Client: The target is a HEAT repeat-containing protein from Bacteroidota.

Target sequence: MIVEANKIKAELAKVGINIEDIYDLVNTDKPYPTAIPVLLNLLKQGIEHSGIKEGVIRALAVKEGIGLASPVLIDEYYKTPKDKMLLRWAIGNAIYMTITSSDTENVLQIVENKENGMSRQMFVLALSKVKSEEVENVLIKLLDDDEVAAHAIEALGKMKSQKSKEKIFRLLDHPKDLIRKEAKKAIKNF

Starting binder: MSEEQRFQRITNEVLGLARALESADDSDDARLRRIIERAERLAEQYPEDASAALDFLRALLERR

This is the structural model for those sequences.
Amino acid sequence: MIVEANKIKAELAKVGINIEDIYDLVNTDKPYPTAIPVLLNLLKQGIEHSGIKEGVIRALAVKEGIGLASPVLIDEYYKTPKDKMLLRWAIGNAIYMTITSSDTENVLQIVENKENGMSRQMFVLALSKVKSEEVENVLIKLLDDDEVAAHAIEALGKMKSQKSKEKIFRLLDHPKDLIRKEAKKAIKNF
Amino acid sequence: MSEEQRFQRITNEVLGLARALESADDSDDARLRRIIERAERLAEQYPEDASAALDFLRALLERR
Repeated sequence: MIVEANKIKAELAKVGINIEDIYDLVNTDKPYPTAIPVLLNLLKQGIEHSGIKEGVIRALAVKEGIGLASPVLIDEYYKTPKDKMLLRWAIGNAIYMTITSSDTENVLQIVENKENGMSRQMFVLALSKVKSEEVENVLIKLLDDDEVAAHAIEALGKMKSQKSKEKIFRLLDHPKDLIRKEAKKAIKNF
Repeated sequence: MSEEQRFQRITNEVLGLARALESADDSDDARLRRIIERAERLAEQYPEDASAALDFLRALLERR
């Protein structure tokens, strides 16, 4: 842990970013665009300590990663064991911030695999940013999957999907509170 | 602050609670209670913005 923490601090210092802890980047409101390539390179090389890796992934959940971060993050997702649910979920949150249309096929593969479970949630929401008929059709199918239905509803609402309108209206009576809340929110946007 | 910026700030707070939860010993009742209390306050403060991320935290608690 200490050796990896010192390596990260040293590499960031080379680009003018001075931190005590990777979580200083997670918690700041100030942009750090010069840090992004450094963090991506460190992640590609491999980070052993899960707390440090989580911090790096969470620091990458920023707009400055658009067009840069997603291939590295998707590779890390497949390397991360399924029982590391928090880390897999955090990767999806970073993808939500960094996704481009070139990621569409890879993200669809992740969200359509039910074995990925709740870690799919922010990948599902990310699809709202890469609109296509194929994406819309997959999101509509995911309305039947209670693990991700709330995120699928939100994505379809953001897309103003007319195809999904009737099915989302039926979800106003769903037994899960989160799903009902998201259906109400999406309906306001139609 | 944009809706996306607020969503990410709240999500980051929930992820911090989730990290604290993963590091907490099951026998550390006081720490677990503090995590749950902070999550409840966050849900009260941001009832429409926090619920999706907080549902993830609830699921992590249930898996313990």

Consultant: All structures and outcomes here are computed, not measured.

Client: Binder Glu3, in helix 1, has no steady target contact. Mutating glutamate 3 to phenylalanine would impair predicted recognition. True?

Consultant: True, predicted recognition is worse than for the starting design, our reference. Phe3 meets target Lys158, and binder Leu15 gains contact with target Ala90. These contacts don't explain the loss.

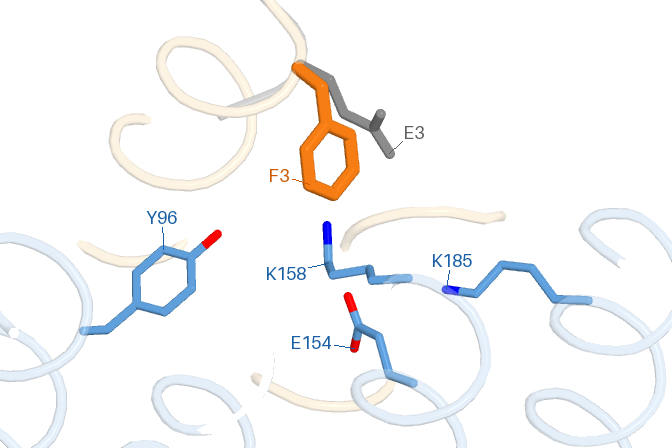
Glutamate 3 to phenylalanine, with the old side chain gray, the new one orange, and target Tyr96, Glu154, Lys158 and Lys185 blue. These views use one predicted model apiece and draw its polar contacts as dashes; a bond that most other predictions lack is treated as absent in the text.

Client: Binder Arg19, in helix 1, rests against target Tyr23 and Glu54. Does arginine 19 to histidine weaken or strengthen the predicted grip?

Consultant: Neither, the modelled grip is essentially unchanged. His19 leaves Tyr23 but hydrogen-bonds to Glu54, which may compensate.

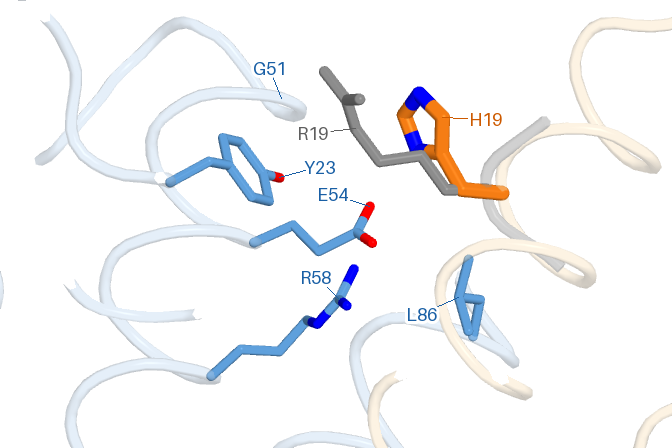
Arginine 19 to histidine, with target Tyr23, Glu54 and Arg58.

Client: Evaluate the effect on predicted affinity of glutamate 3 to aspartate, at that binder position without a steady partner.

Consultant: No discernible effect is predicted. The shorter acid also finds no lasting contact, so the interface probably loses nothing.

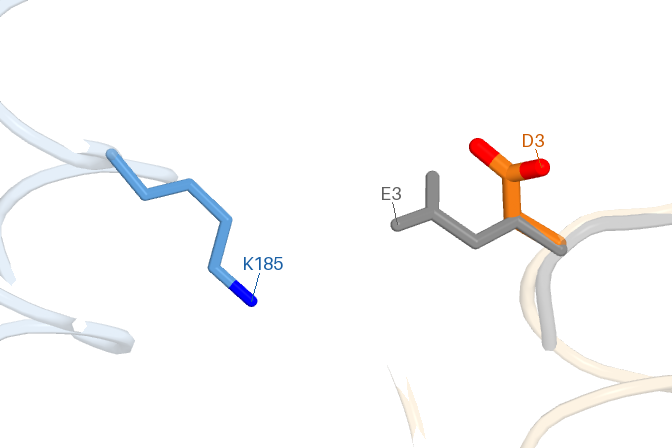
Glutamate 3 to aspartate, with target Lys185.

Client: Binder Leu15, in helix 1, lies against target Arg58 and Trp89. Leucine 15 to arginine would impair predicted recognition. True?

Consultant: True, predicted recognition suffers severely, and the mutant cannot be placed reliably on the target. A long, positive side chain beside target Arg58 would likely be repelled.

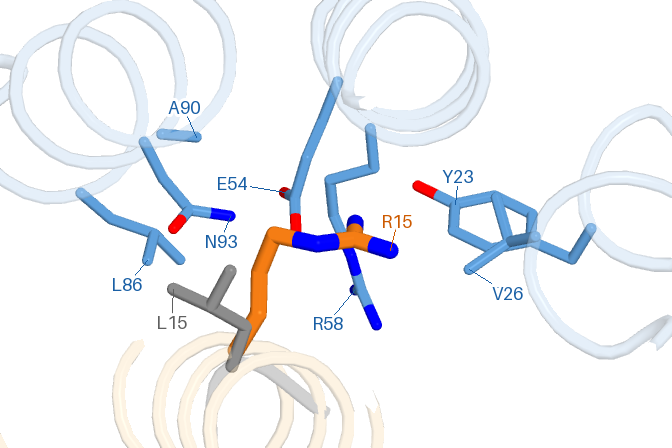
Leucine 15 to arginine, overlaid on the reference pose, with target Glu54, Arg58 and Leu86.

Client: Binder Glu22, in helix 1, touches target Leu86. Does glutamate 22 to lysine loosen or tighten the modelled grip?

Consultant: Neither, the predicted grip holds about level. Lys22 still touches Leu86, suggesting that the side chain's carbon stem matters more than its charge.

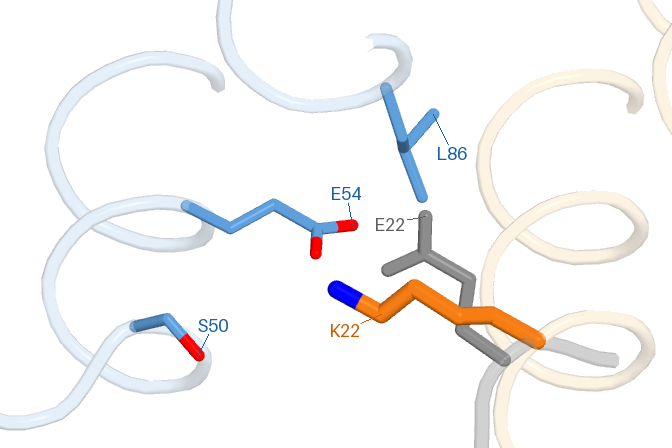
Glutamate 22 to lysine, with target Ser50, Glu54 and Leu86.

Client: Binder Ala18, in helix 1, also sits against target Leu86. Evaluate alanine 18 to tyrosine for its effect on computed affinity.

Consultant: Computed affinity decreases sharply. Tyr18 keeps the Leu86 contact, but binder Glu4 loses target Tyr96, and binder Arg19 comes near the similarly charged target Arg58. The bulky ring probably nudges the helix out of position.

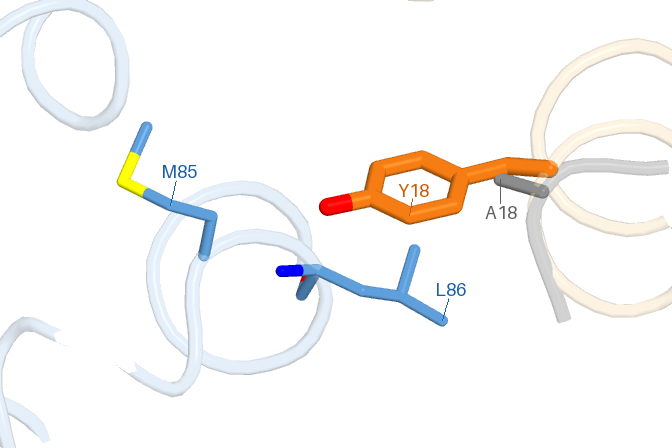
Alanine 18 to tyrosine, with target Met85 and Leu86.

Client: At that same contact with target Leu86, alanine 18 to aspartate would impair predicted recognition. True?

Consultant: True, predicted recognition is greatly impaired. Asp18 has no steady partner. Although binder Asn12 gains target Val26, binder Glu22 loses Leu86 and binder Arg19 loses its packing against target Glu54. Together with the tyrosine mutant, this suggests the spot needs something both small and nonpolar.

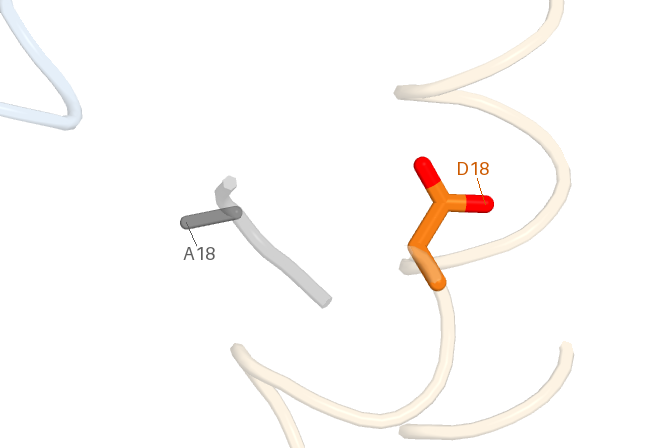
Alanine 18 to aspartate, with the reference binder overlaid on the new pose and no target residue near enough to draw.

Client: Back to binder Leu15, against target Arg58 and Trp89. Does leucine 15 to glutamate weaken or strengthen the predicted grip?

Consultant: It strengthens the predicted grip, and this mutant becomes the reference. Glu15 forms a salt bridge with target Arg58, hydrogen-bonds to Asn93, and lies against Leu86, Trp89 and Ala90. Binder Thr11 also gains a hydrogen bond to Asn93, while binder Gln8 loses its own and Glu4 loses target Tyr96. Charge pairing is the likely benefit, which also fits arginine's poor showing here.

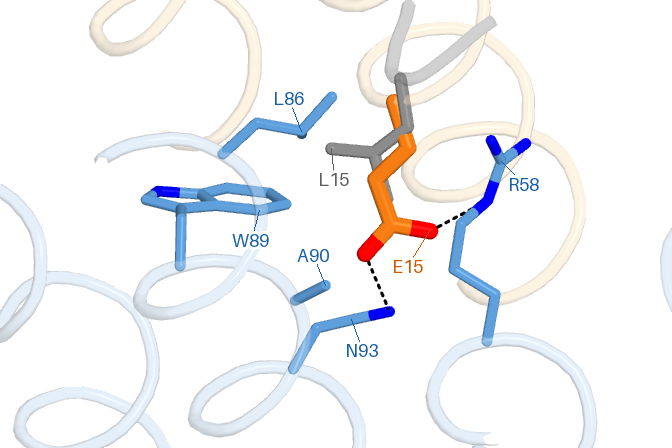
Leucine 15 to glutamate, with target Arg58, Leu86, Trp89, Ala90 and Asn93.

Client: Binder Phe56, in helix 3, nestles against target Met85, Leu86, Trp89 and Met118. Evaluate the effect of phenylalanine 56 to asparagine on predicted affinity.

Consultant: Predicted affinity decreases steeply, and no dependable binding arrangement emerges. A small, polar amide presumably cannot cover this hydrophobic patch.

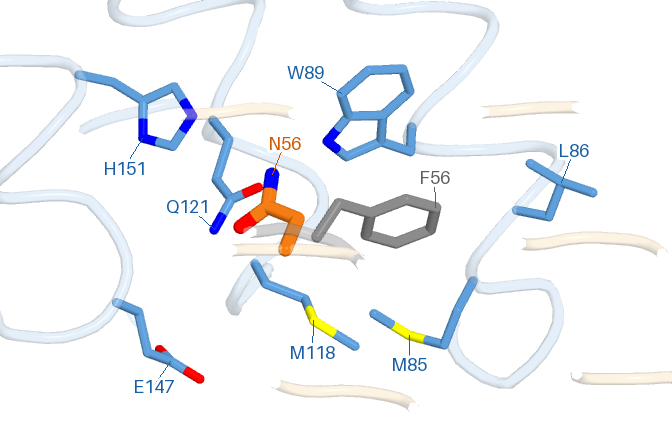
Phenylalanine 56 to asparagine, overlaid on the reference pose, with target Met85, Leu86, Trp89 and Met118.

Client: In the reference, binder Glu3 only grazes target Lys158. Glutamate 3 to glutamine would impair predicted recognition. True?

Consultant: Not true; predicted recognition stays steady. Gln3 has no lasting contact, so the charge here seems dispensable. Binder Glu4 regains target Tyr96, and binder Arg63 pairs with target Glu147, without a net gain.

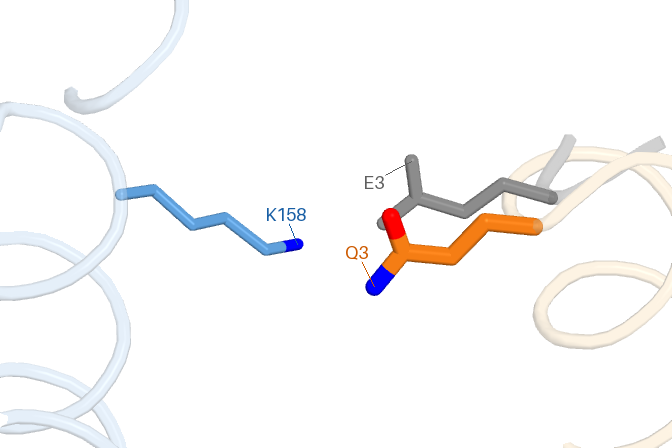
Glutamate 3 to glutamine, with target Lys158.

Client: Binder Phe56 covers target Met85, Leu86, Trp89 and Met118. Does phenylalanine 56 to leucine weaken or strengthen the computed grip?

Consultant: It weakens the computed grip, though less than asparagine does. Leu56 keeps Met85, Leu86 and Trp89 but misses Met118, as does binder Leu60 now. Hydrophobic character apparently preserves part of the fit, while the larger ring fills the site better.

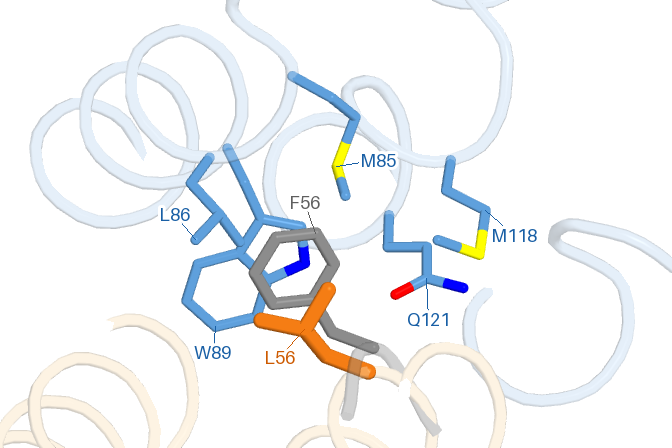
Phenylalanine 56 to leucine, with target Met85, Leu86, Trp89 and Met118.

Client: Binder Glu4, in helix 1, leans on target Met97 in the reference. Evaluate glutamate 4 to glutamine for its effect on predicted affinity.

Consultant: Predicted affinity decreases greatly. Gln4 keeps Met97, touches target Val62 and hydrogen-bonds to the backbone of target Lys63. Binder Phe7 shifts from target Leu125 to Asn93 and Met97, while binder Thr11 loses Trp89 and its hydrogen bond to Asn93. The acid may help position the helix: it pairs with target Lys129 in the starting design, though not in this reference, so that explanation is tentative.

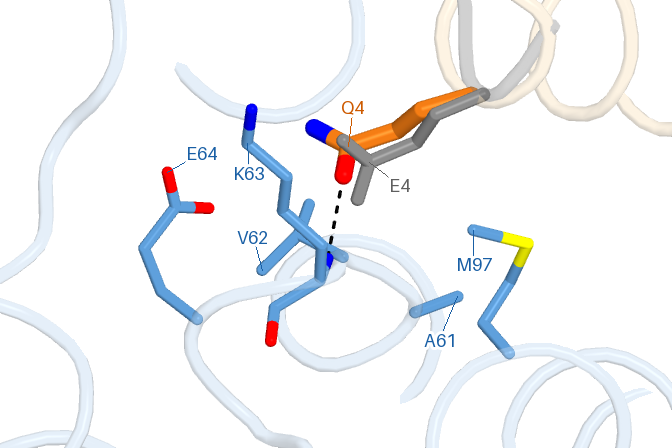
Glutamate 4 to glutamine, with the reference binder overlaid on the new pose beside target Val62, Lys63 and Met97.

Client: Binder Arg19 now hydrogen-bonds to target Tyr23 and touches Glu54. Arginine 19 to lysine would impair predicted recognition. True?

Consultant: Not true; modelled recognition is about the same. Lys19 keeps the Tyr23 bond and forms a salt bridge with Glu54. Since histidine is also tolerated, various hydrogen-bond donors seem to serve.

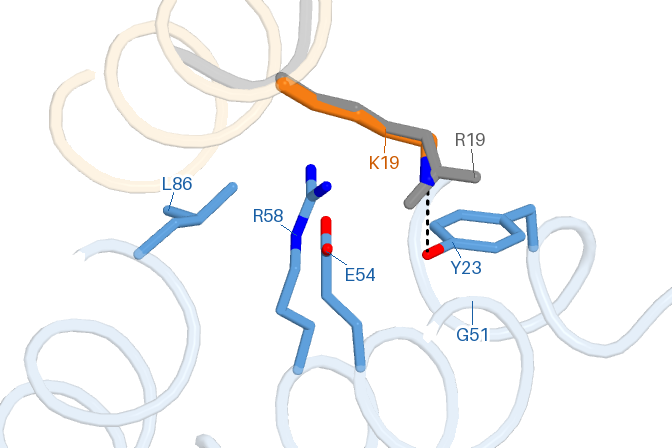
Arginine 19 to lysine, with target Tyr23, Glu54 and Arg58.

Client: Binder Arg63, near the chain's end in helix 3, touches target Met118. Does arginine 63 to glutamate loosen or tighten the predicted grip?

Consultant: Neither, the predicted grip barely moves. Glu63 has no steady partner, so the original contact probably contributes little.

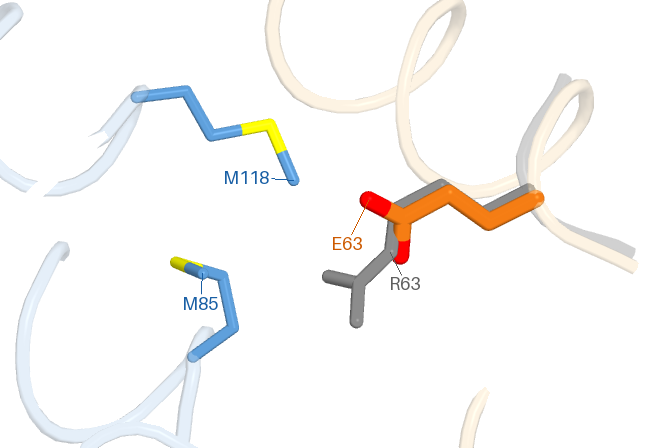
Arginine 63 to glutamate, with target Met85 and Met118.

Client: Binder Ala52, in helix 3, touches target His151 and hydrogen-bonds to it through the backbone. Evaluate the effect of alanine 52 to leucine on computed affinity.

Consultant: Computed affinity increases, making this mutant, which retains Glu15, the reference. Leu52 gives up the backbone bond but reaches target Ala150, Leu178 and Glu182 as well as His151, probably filling space that alanine leaves empty. Binder Asp55 gains a salt bridge with target Lys176 and binder Ala53 meets target Trp89, although binder Thr11 loses target Asn93.

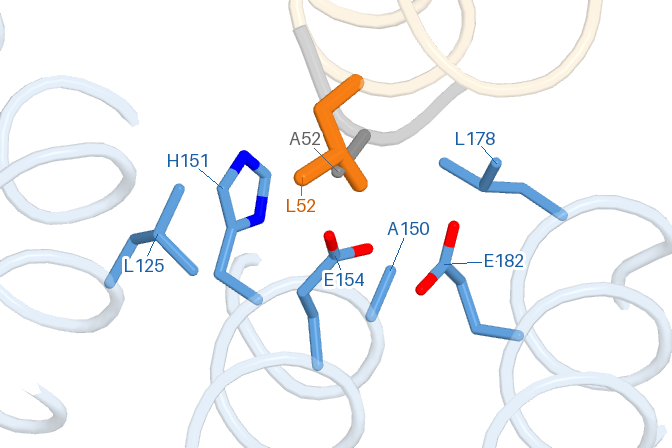
Alanine 52 to leucine, with target Ala150, His151, Leu178 and Glu182.

Client: With binder Leu52 against target Ala150, His151, Leu178 and Glu182, leucine 52 to isoleucine would impair predicted recognition. True?

Consultant: Not true; predicted recognition stays steady, and leucine is kept. Ile52 misses Leu178 but holds the others and restores the backbone bond to His151. Binder Asp55 loses its salt bridge while binder Thr11 regains target Asn93. Either branched hydrophobic side chain seems to fill the space adequately.

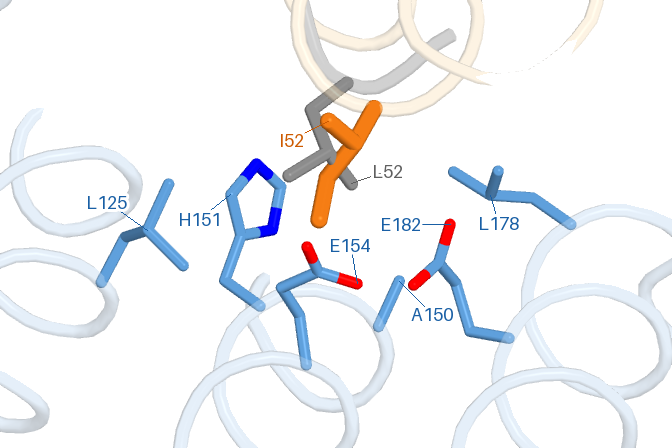
Leucine 52 to isoleucine, with target Ala150, His151, Leu178 and Glu182.

Client: Which design is best overall?

Consultant: The one carrying leucine 15 to glutamate and alanine 52 to leucine. It is predicted to bind far better than the starting design, with a confidently modelled interface.

Final binder: MSEEQRFQRITNEVEGLARALESADDSDDARLRRIIERAERLAEQYPEDASLALDFLRALLERR

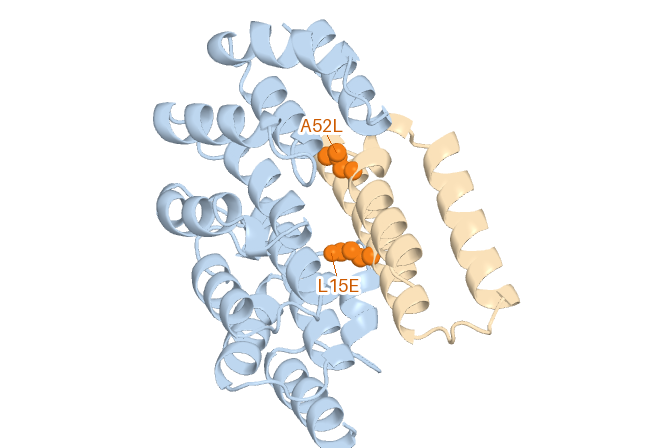
The final complex, with the target pale blue, the binder pale orange and the mutated side chains as orange spheres.

Client: What does this target want from a binder?

Consultant: On binder helix 3, the predictions favor a large aromatic at 56, covering target Met85, Leu86, Trp89 and Met118, and leucine or isoleucine at 52, beside target Ala150 and His151. On helix 1, they favor glutamate at 15 to pair with target Arg58, a small nonpolar residue at 18 against target Leu86, and glutamate at 4, near target Tyr96, Met97 and Lys129. Binder Phe7, Thr11 and Asn12 also line the interface, but no mutant tests them.

Binder positions 19, 22 and 63 tolerate the substitutions tried, and position 3 accepts aspartate or glutamine. The predictions argue against phenylalanine at 3, removing the charge at 4, a positive charge at 15, bulk or an acid at 18, and a smaller or polar side chain at 56.